# Sequence Changes in a Minibinder Against an RloB Domain-Containing Protein

The target is an RloB domain-containing protein from Pseudomonadota.

Target sequence: MRRPQRRRIPQRRRLFVGCEGESERGYGAFLTRLIEDQQLAVHLDLVVLQPGGGDPCGIVELAARRIAQKQKSRGEPYDRKIVLLDADRLGAVPERDQRLFQLSRRENIHLVWQRPCHEATLLHHIDGCERLDPQSTAGALRELRRRWNDYQKGMSANRLAERLDLDAVHRAAAVEQDLAVFLTEIGLVR

Starting binder sequence: MSDEEILERMIEVLKREAKVNPDMEKELETIEKILSLGGNAVPNAIDYINVVYPGAKEKMLRELAE

The two are predicted to dock like this:
């Protein structure tokens, strides 16, 4: 009697990752390195959402259009859909805020809010900076550069990996709720 | 607990914070505007609070457990 041997062809879960700019794409590419190092069966489809109008609603609207285009062209759905967003403009136009929340729920897009911006999220990766709470985008950049003096927007994954590692990702996840959900979906955080 | 109960308790957390943080008063005004827009206003207001004051839900839940 022959034992059945079922070998599943590895299929990577495809995640849409909407990036407000090149800085978020670089961070996503850095996460891809960690995914590969951990041998996780996940593919991050990193999509820069520019020019998205610069407000969160416009960025999520562009993300929804790009998701629809890519699902149609590839013939398969994303397993998860994520958009990284700066929070610094939220609240300025409440009607657009409501529309963005309605759209994200309708399209099952998980929003990763960066408070106030991406550089604050990066700051929370730095040991000893987890509790810093910069109040402005300029302040976040200033605090980040104090600890990372050659930081530049749009850094590549290789440059980010010179300073950040899996431990840094765990530190940030401990204080960044939306990021932690995203990282858990990937498998980089428990 | 319903979303309405959650929102009500989260707003109470924000109101207490507003006594010492004038910027929170602006957030309360924005929440009122969101609620006036109809539709899924309650879930949208909760989402807004989770962005602008991410500790409010946890604080509300801790207070409820007392």
């Amino acid at each position: 009697m022959r034992r059945p041997q079922r070998r599943r062809i590895p299929q990577r879960r495809r995640l849409f990752v909407g990036c407000e700019g090149e800085s978020e794409r670089g961070y996503g590419a850095f996460l891809t390195r960690l995914i590969e190092d951990q041998q996780l069966a996940v593919h991050l489809d990193l999509v820069v959402l520019q020019p998205g109008g610069g407000d969160p609603c416009g960025i999520v609207e562009l993300a929804a259009r790009r998701i629809a285009q890519k699902q149609k062209s590839r013939g398969e759905p994303y397993d998860r859909k994520i958009v990284l967003l700066d929070a610094d403009r939220l609240g300025a136009v409440p009607e657009r805020d409501q529309r963005l929340f309605q759209l994200s729920r309708r399209e099952n897009i998980h929003l990763v809010w960066q408070r106030p911006c991406h550089e604050a999220t990066l700051l929370h990766h730095i040991d000893g900076c987890e509790r810093l709470d910069p109040q402005s985008t300029a302040g976040a950049l200033r605090e980040l550069r104090r600890r990372w003096n050659d930081y530049q927007k749009g850094m590549s994954a290789n440059r980010l990996a010179e300073r950040l590692d899996l431990d840094a990702v765990h530190r940030a996840a401990a204080v960044e709720q939306d990021l932690a959900v995203f990282l858990t979906e990937i498998g980089l955080v428990r | 607990m319903s979303d309405e109960e959650i929102l009500e308790r989260m707003i109470e957390v924000l109101k207490r914070e507003a006594k010492v943080n004038p910027d929170m008063e602006k957030e309360l005004e924005t929440i009122e505007k969101i609620l006036s827009l109809g539709g899924n206003a309650v879930p949208n207001a909760i989402d807004y609070i989770n962005v602008v004051y991410p500790g409010a839900k946890e604080k509300m839940l801790r207070e409820l457990a007392e």

All structures and changes in binding described here are computational predictions, untested by experiment.

## 1. Ile34Phe, Gly38Asp and Val52Met

The first candidate combines Ile34Phe, Gly38Asp and Val52Met, and it outperforms the starting binder in silico. On binder helix 2, Ile34 only grazes target Pro94 and Gln98, whereas Phe34 lies against both and reaches Asp97 and Phe101. On helix 3, Met52 makes fuller contact with target Leu90 than valine does. Loop residue 38 keeps its backbone hydrogen bond to Gln98, while binder Lys33 loses a salt bridge to target Glu95. The larger hydrophobic side chains plausibly fill empty space, although no mutation can be credited individually. This candidate becomes the current lead.

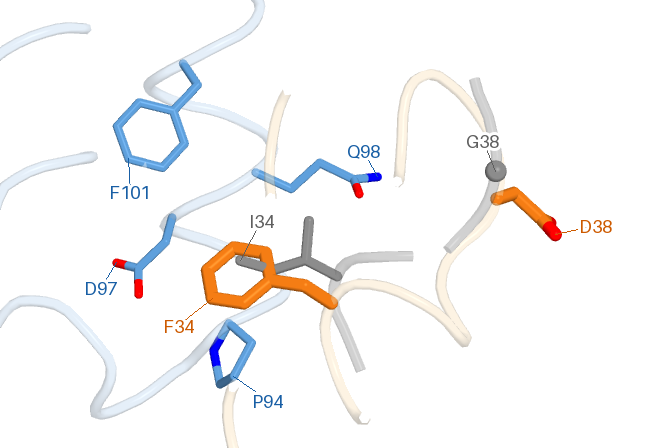
Ile34Phe and Gly38Asp, with old side chains in gray, new ones in orange, and target Pro94, Asp97, Gln98 and Phe101 in blue. In every panel, a dashed line is a polar contact in that particular model; only those that persist from model to model count as bonds in the text.

## 2. Phe34Leu, Leu37Ala and Asp38Asn

With Phe34Leu, Leu37Ala and Asp38Asn, predicted affinity falls sharply. In the current lead, Phe34 and the loop residue Leu37 together cover the target helix from Pro94 to Phe101. The mutant cannot be placed reliably on the target, so its contacts are unknown. Shrinking both hydrophobic side chains may remove too much of that coverage.

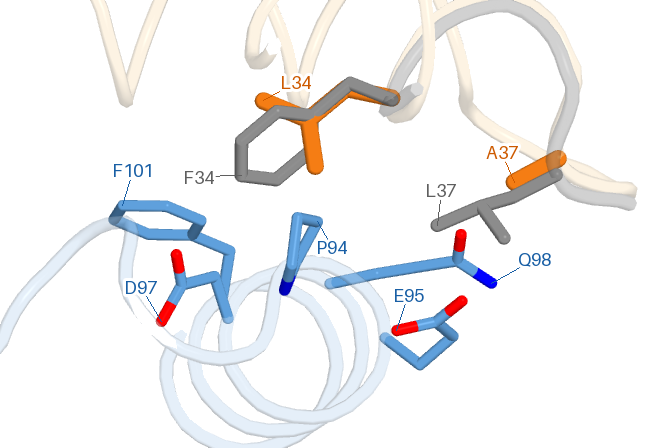
Phe34Leu and Leu37Ala beside target Pro94, Glu95, Asp97, Gln98 and Phe101.

## 3. Lys33Glu

Lys33Glu, a charge reversal on helix 2, is expected to hurt binding. Both side chains rest against target Pro94, so the contacts do not explain the loss. The nearby target Glu95 might disfavor another acid in this setting, but that is conjecture. The current lead is unchanged.

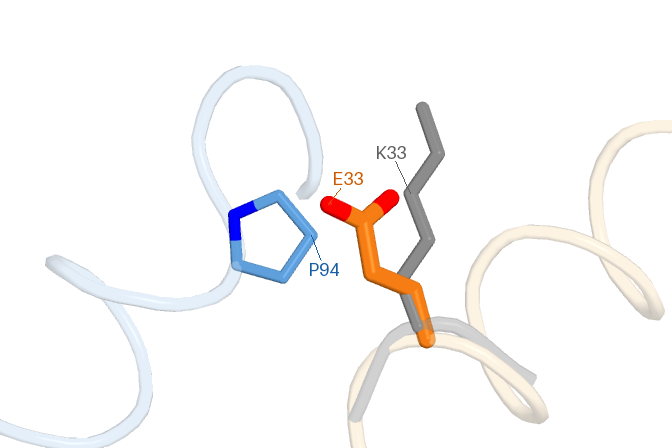
Lys33Glu next to target Pro94.

## 4. Phe34Asn, Leu37Glu, Ala41Glu and Tyr48Arg

A candidate carrying Phe34Asn, Leu37Glu, Ala41Glu and Tyr48Arg underperforms badly in silico. Before mutation, binder Phe34 and Leu37 cover the target helix, Ala41 in the loop brushes target Gln98, and Tyr48 on helix 3 meets target Leu90, Gly91 and Phe101. Afterwards, no dependable bound arrangement emerges. Placing polar or charged groups at all these sites probably disrupts the binder's nonpolar face, and none is retained.

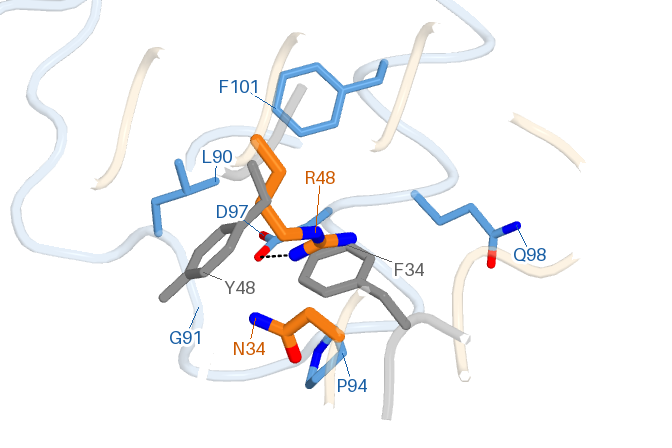
Tyr48Arg and Phe34Asn with target Leu90, Gly91, Pro94, Asp97, Gln98 and Phe101.

## 5. Asn44Val

Asn44Val, on helix 3, raises predicted affinity. Asparagine forms hydrogen bonds to target Gln98 and Arg105 and touches Phe101, whereas valine simply leans on Gln98. Binder Phe34 also loses contact with Phe101, so the contacts alone do not account for the gain. One interpretation is that the hydrogen bonds do not repay the cost of removing water from the amide, making a nonpolar group preferable. Val44 joins the current lead.

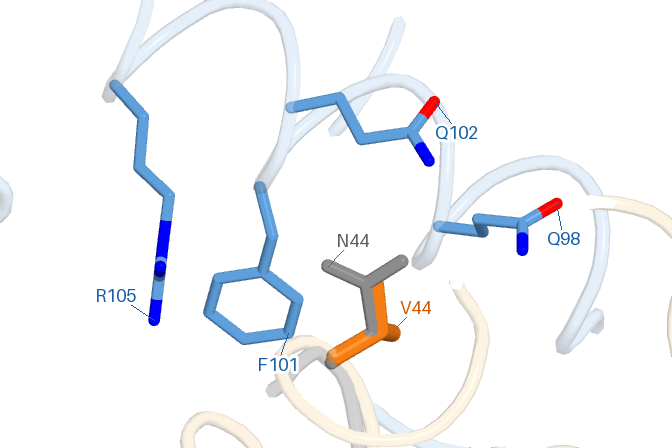
Asn44Val among target Gln98, Phe101, Gln102 and Arg105.

## 6. Lys33Val

The Lys33Val candidate underperforms the current lead in silico. Valine preserves the contact with target Pro94, but binder Thr30 loses target Gly91 and binder Leu37 loses Pro94, even as Val44 gains target Phe101. A β-branched residue may sit less comfortably in helix 2 and disturb its neighbors. The mutation is set aside.

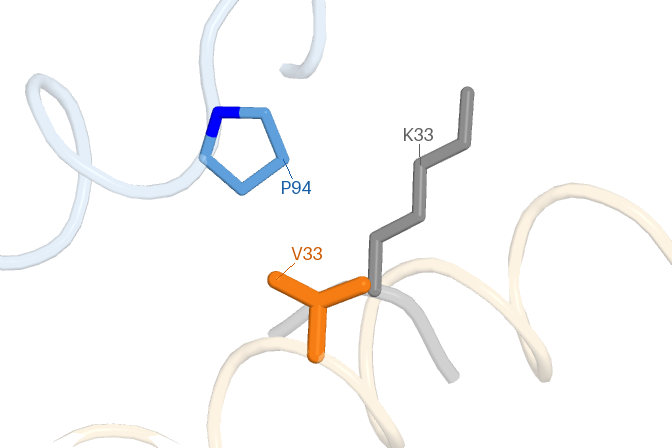
Lys33Val alongside target Pro94.

## 7. Asp47Asn

Asp47Asn, on helix 3, lowers predicted affinity. The amide is nearly the same size as the carboxylate and still lies against target Phe101, but the salt bridge to target Arg105 disappears. Since no other contact changes, the negative charge is the likely source of aspartate's advantage, and Asp47 stays.

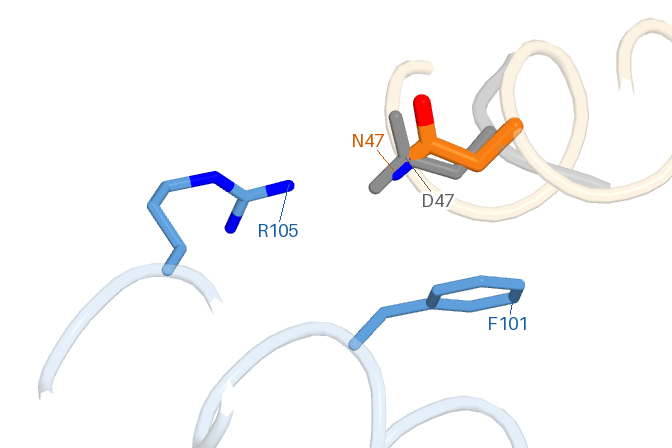
Asp47Asn with target Phe101 and Arg105.

## 8. Asn40Asp, Pro43Tyr and Pro54Lys

Together, Asn40Asp, Pro43Tyr and Pro54Lys are expected to hurt. Loop residue 40 remains marginal to the interface, while Tyr43 on helix 3 extends to target Gln102 and Arg105. On helix 4, the contact between Pro54 and target Arg115 gives way to a hydrogen bond from Lys54 to the backbone of target Val175. Binder Thr30 also loses target Gly91. The new interactions may not compensate for the rigidity of the two prolines, though the effects cannot be separated. All three mutations are discarded.

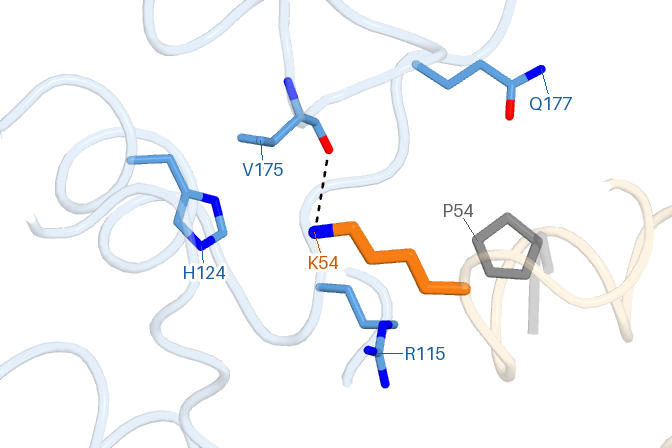
Pro54Lys amid target Arg115, His124, Val175 and Gln177.

## 9. Val44Phe

Val44Phe leaves predicted affinity about the same. Where valine meets only target Gln98, the ring also reaches Phe101, Gln102 and Arg105, while binder Lys33 loses target Pro94. The site appears to accommodate a large nonpolar group without rewarding the extra bulk, and the current lead keeps valine.

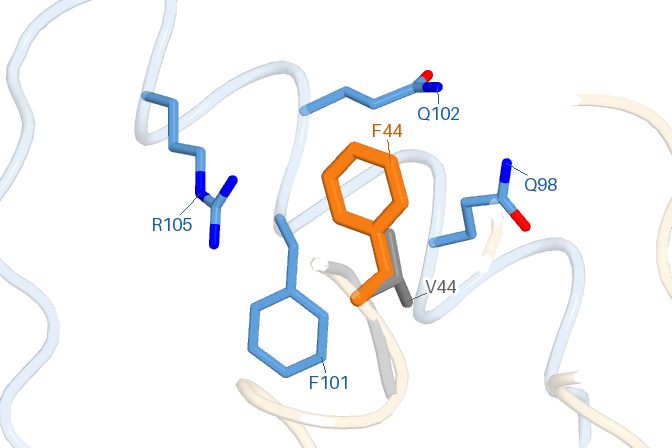
Val44Phe beside target Gln98, Phe101, Gln102 and Arg105.

## 10. Leu37Phe, Ala41Pro and Val44Ile

The combination of Leu37Phe, Ala41Pro and Val44Ile roughly matches the current lead in silico. Like leucine, Phe37 covers target Pro94, Glu95 and Gln98. Pro41 makes no persistent contact, and Ile44 adds target Phe101 and Gln102 to valine's reach. Larger hydrophobic residues again seem tolerated, although gains and losses could be cancelling. None is carried forward.

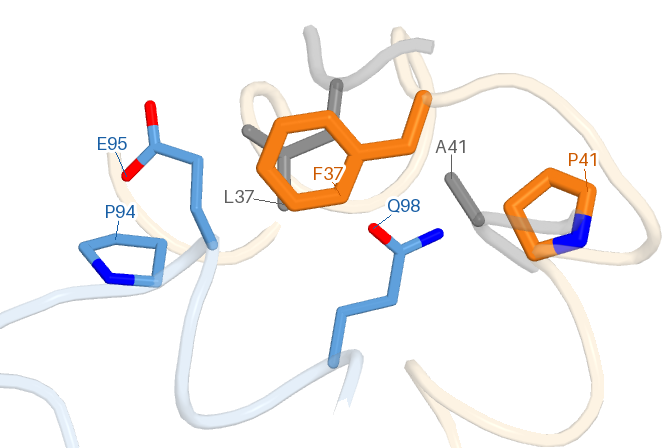
Leu37Phe and Ala41Pro with target Pro94, Glu95 and Gln98.

## 11. Tyr48Phe

With Tyr48Phe alone, predicted affinity rises. In the current lead, tyrosine lies against target Leu90 and Gly91, whereas phenylalanine sits among Leu90, Asp97 and Phe101. Neighboring contacts rearrange: binder Asn40 gains a hydrogen bond to target Gln98, for example, and binder Lys33 and Phe34 draw back from target Pro94. Removing the hydroxyl probably lets the ring settle between the nonpolar Leu90 and Phe101 without burying a polar group. The current lead now carries Phe48.

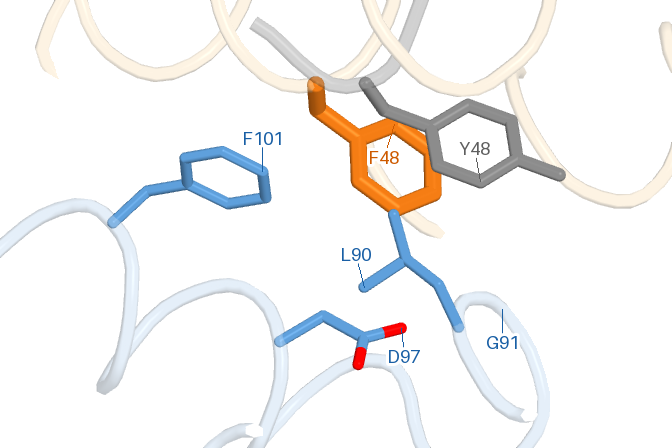
Tyr48Phe among target Leu90, Gly91, Asp97 and Phe101.

## 12. Lys15Arg

Lys15Arg is expected neither to help nor to hurt appreciably. This helix 1 position has no lasting contact with the target in either form, and the exchange preserves the positive charge. Lysine remains.

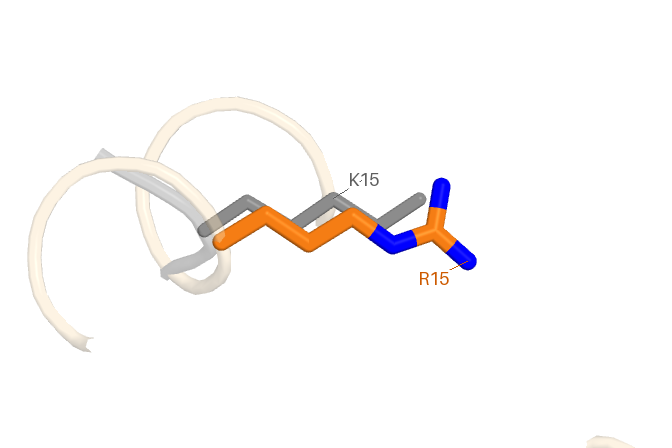
Lys15Arg, with no target residue near enough to be drawn.

## 13. Thr30Lys, Asp47Gly and Phe48Ile

Introducing Thr30Lys, Asp47Gly and Phe48Ile causes a large fall in predicted affinity. Residue 30 on helix 2 still meets target Gly91. Gly47, however, loses the salt bridge to target Arg105 and most of the contact with Phe101, and Ile48 no longer reaches target Leu90. The result agrees with the cost of removing the charge in Asp47Asn. Glycine's flexibility within a helix and the loss of the ring may add to that penalty. The candidate is dropped.

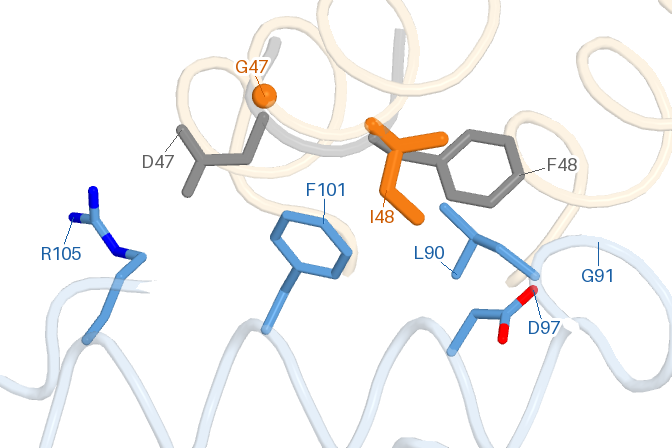
Phe48Ile and Asp47Gly with target Leu90, Gly91, Asp97, Phe101 and Arg105.

## 14. Asn40Asp, Val44Asp, Phe48Tyr and Met52Val

Asn40Asp, Val44Asp, Phe48Tyr and Met52Val are jointly expected to hurt a great deal. Residue 40 loses its hydrogen bond to target Gln98, and Val52 gives up methionine's contact with target Leu90 and Gly91. Tyr48 restores a hydroxyl already seen to be unfavorable. Asp44 leaves target Phe101 but forms hydrogen bonds to Gln98 and Gln102 and a salt bridge to Arg105. These polar interactions do not rescue the candidate, perhaps partly because a carboxylate is costly to desolvate, and the current lead stands.

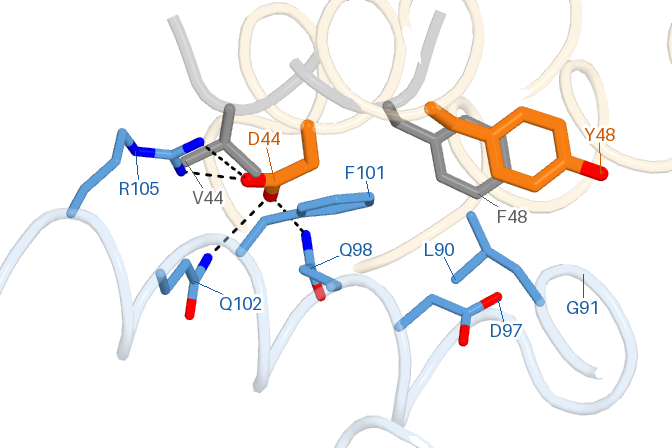
Phe48Tyr and Val44Asp with target residues including Leu90, Gln98, Phe101, Gln102 and Arg105.

## 15. Met24Ala, Glu27Lys, Lys33Glu and Asn50Leu

The candidate with Met24Ala, Glu27Lys, Lys33Glu and Asn50Leu outperforms the current lead in silico. On helix 3, Leu50 forms a backbone hydrogen bond to target Arg115, which asparagine only skims. Glu33 engages target Pro94 more fully than lysine does here, while positions 24 and 27 on helix 2 lack stable target contacts before and after.

Because Lys33Glu alone is unfavorable in candidate 3, its effect may depend on context or be outweighed here. Leucine's greater helical propensity could help position the backbone near Arg115, but no candidate isolates it. All four mutations are carried forward.

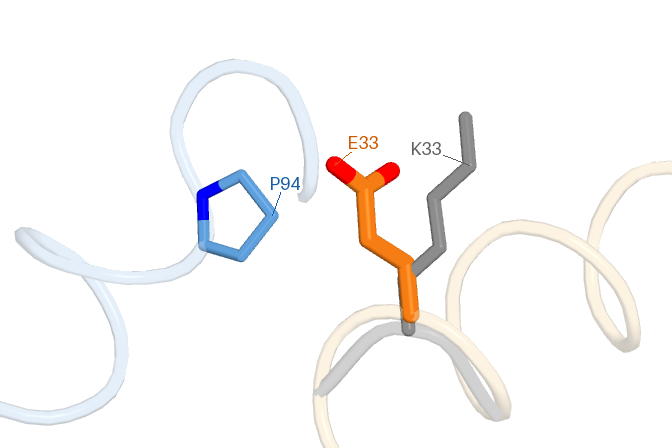
Lys33Glu shown with target Pro94.

## 16. Asp23Asn, Phe34Gln, Phe48Tyr and Val51Ile

When Asp23Asn, Phe34Gln, Phe48Tyr and Val51Ile are combined, predicted affinity falls steeply. The modelled complex is too uncertain to interpret. In the current lead, Asp23 on helix 2 is peripheral, but Phe34 and Phe48 are well engaged. Binder Val51 on helix 3 nestles among target Leu90, Phe101 and Trp113, with a backbone hydrogen bond to Arg115. A lost ring, a restored hydroxyl and crowding at position 51 could each contribute. None of these mutations is kept.

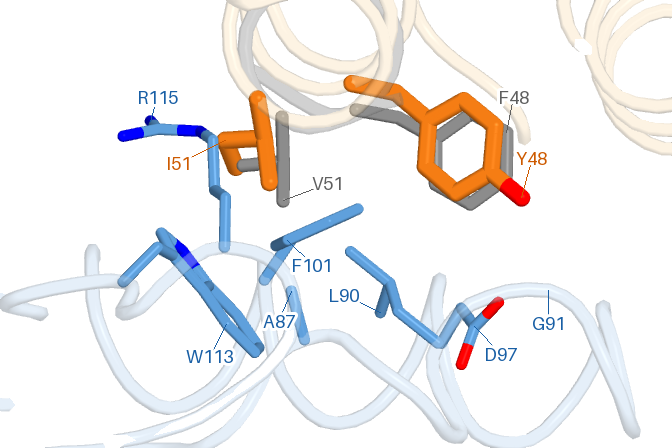
Val51Ile and Phe48Tyr with target residues including Ala87, Leu90, Phe101, Trp113 and Arg115.

## 17. Glu33Asp, Leu37Val and Phe48His

Glu33Asp, Leu37Val and Phe48His give a candidate that underperforms in silico by a wide margin. The shorter Asp33 scarcely reaches target Pro94, whereas Val37 retains leucine's partners. His48 keeps target Leu90 and Phe101 but loses Gly91 and Asp97. A smaller, more polar ring plausibly suits this site poorly, although the other mutations may share responsibility. The current lead is retained.

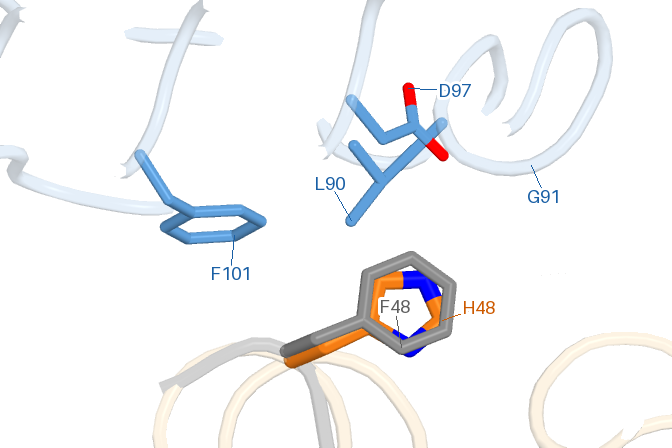
Phe48His among target Leu90, Gly91, Asp97 and Phe101.

## The resulting design and the target's preferences

Candidate 15 is the best design overall and far outperforms the starting binder in silico. It carries Met24Ala, Glu27Lys, Lys33Glu, Ile34Phe, Gly38Asp, Asn44Val, Tyr48Phe, Asn50Leu and Val52Met, and its interface is predicted with confidence.

Final binder sequence: MSDEEILERMIEVLKREAKVNPDAEKKLETIEEFLSLDGNAVPVAIDFILVMYPGAKEKMLRELAE

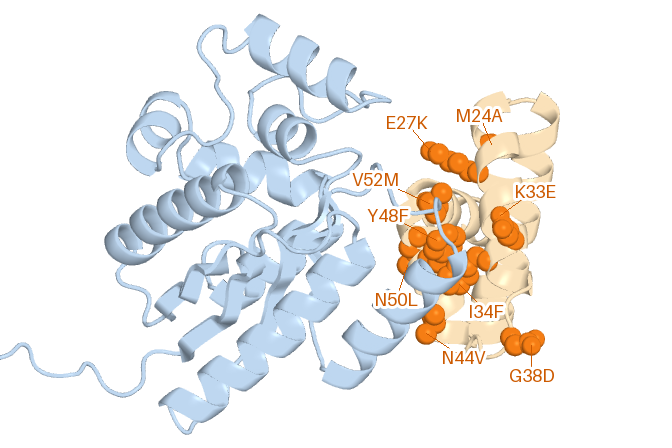
The whole final complex, with the target in pale blue, the binder in pale orange, and side chains that differ from the start as orange spheres.

The predictions favor a hydrophobic face on binder helix 3, where Phe48, Val51 and Met52 together cover target Leu90, Gly91, Phe101 and Trp113. Single mutations give the clearest guidance: phenylalanine over tyrosine at position 48, a negative charge at 47 to pair with target Arg105, and valine over asparagine at 44, where more bulk adds no predicted benefit.

Along the target helix, the favored designs place an aromatic residue at binder position 34 against Asp97 and Gln98, and a sizeable hydrophobic one at 37 against Pro94, Glu95 and Gln98. These preferences, like those at 51 and 52, rest on combined mutations. Hydrogen bonds complete the modelled interface, linking binder Asn40 and the backbone at 38 to target Gln98, and the backbone at 50 and 51 to target Arg115. Position 33 follows no simple charge rule.

The predictions discourage combinations that shrink the hydrophobic side chains at 34, 37, 48 and 52 or make them polar, and they discourage neutralizing Asp47. Extra hydrogen bonds or broader contact do not by themselves raise predicted affinity for this target.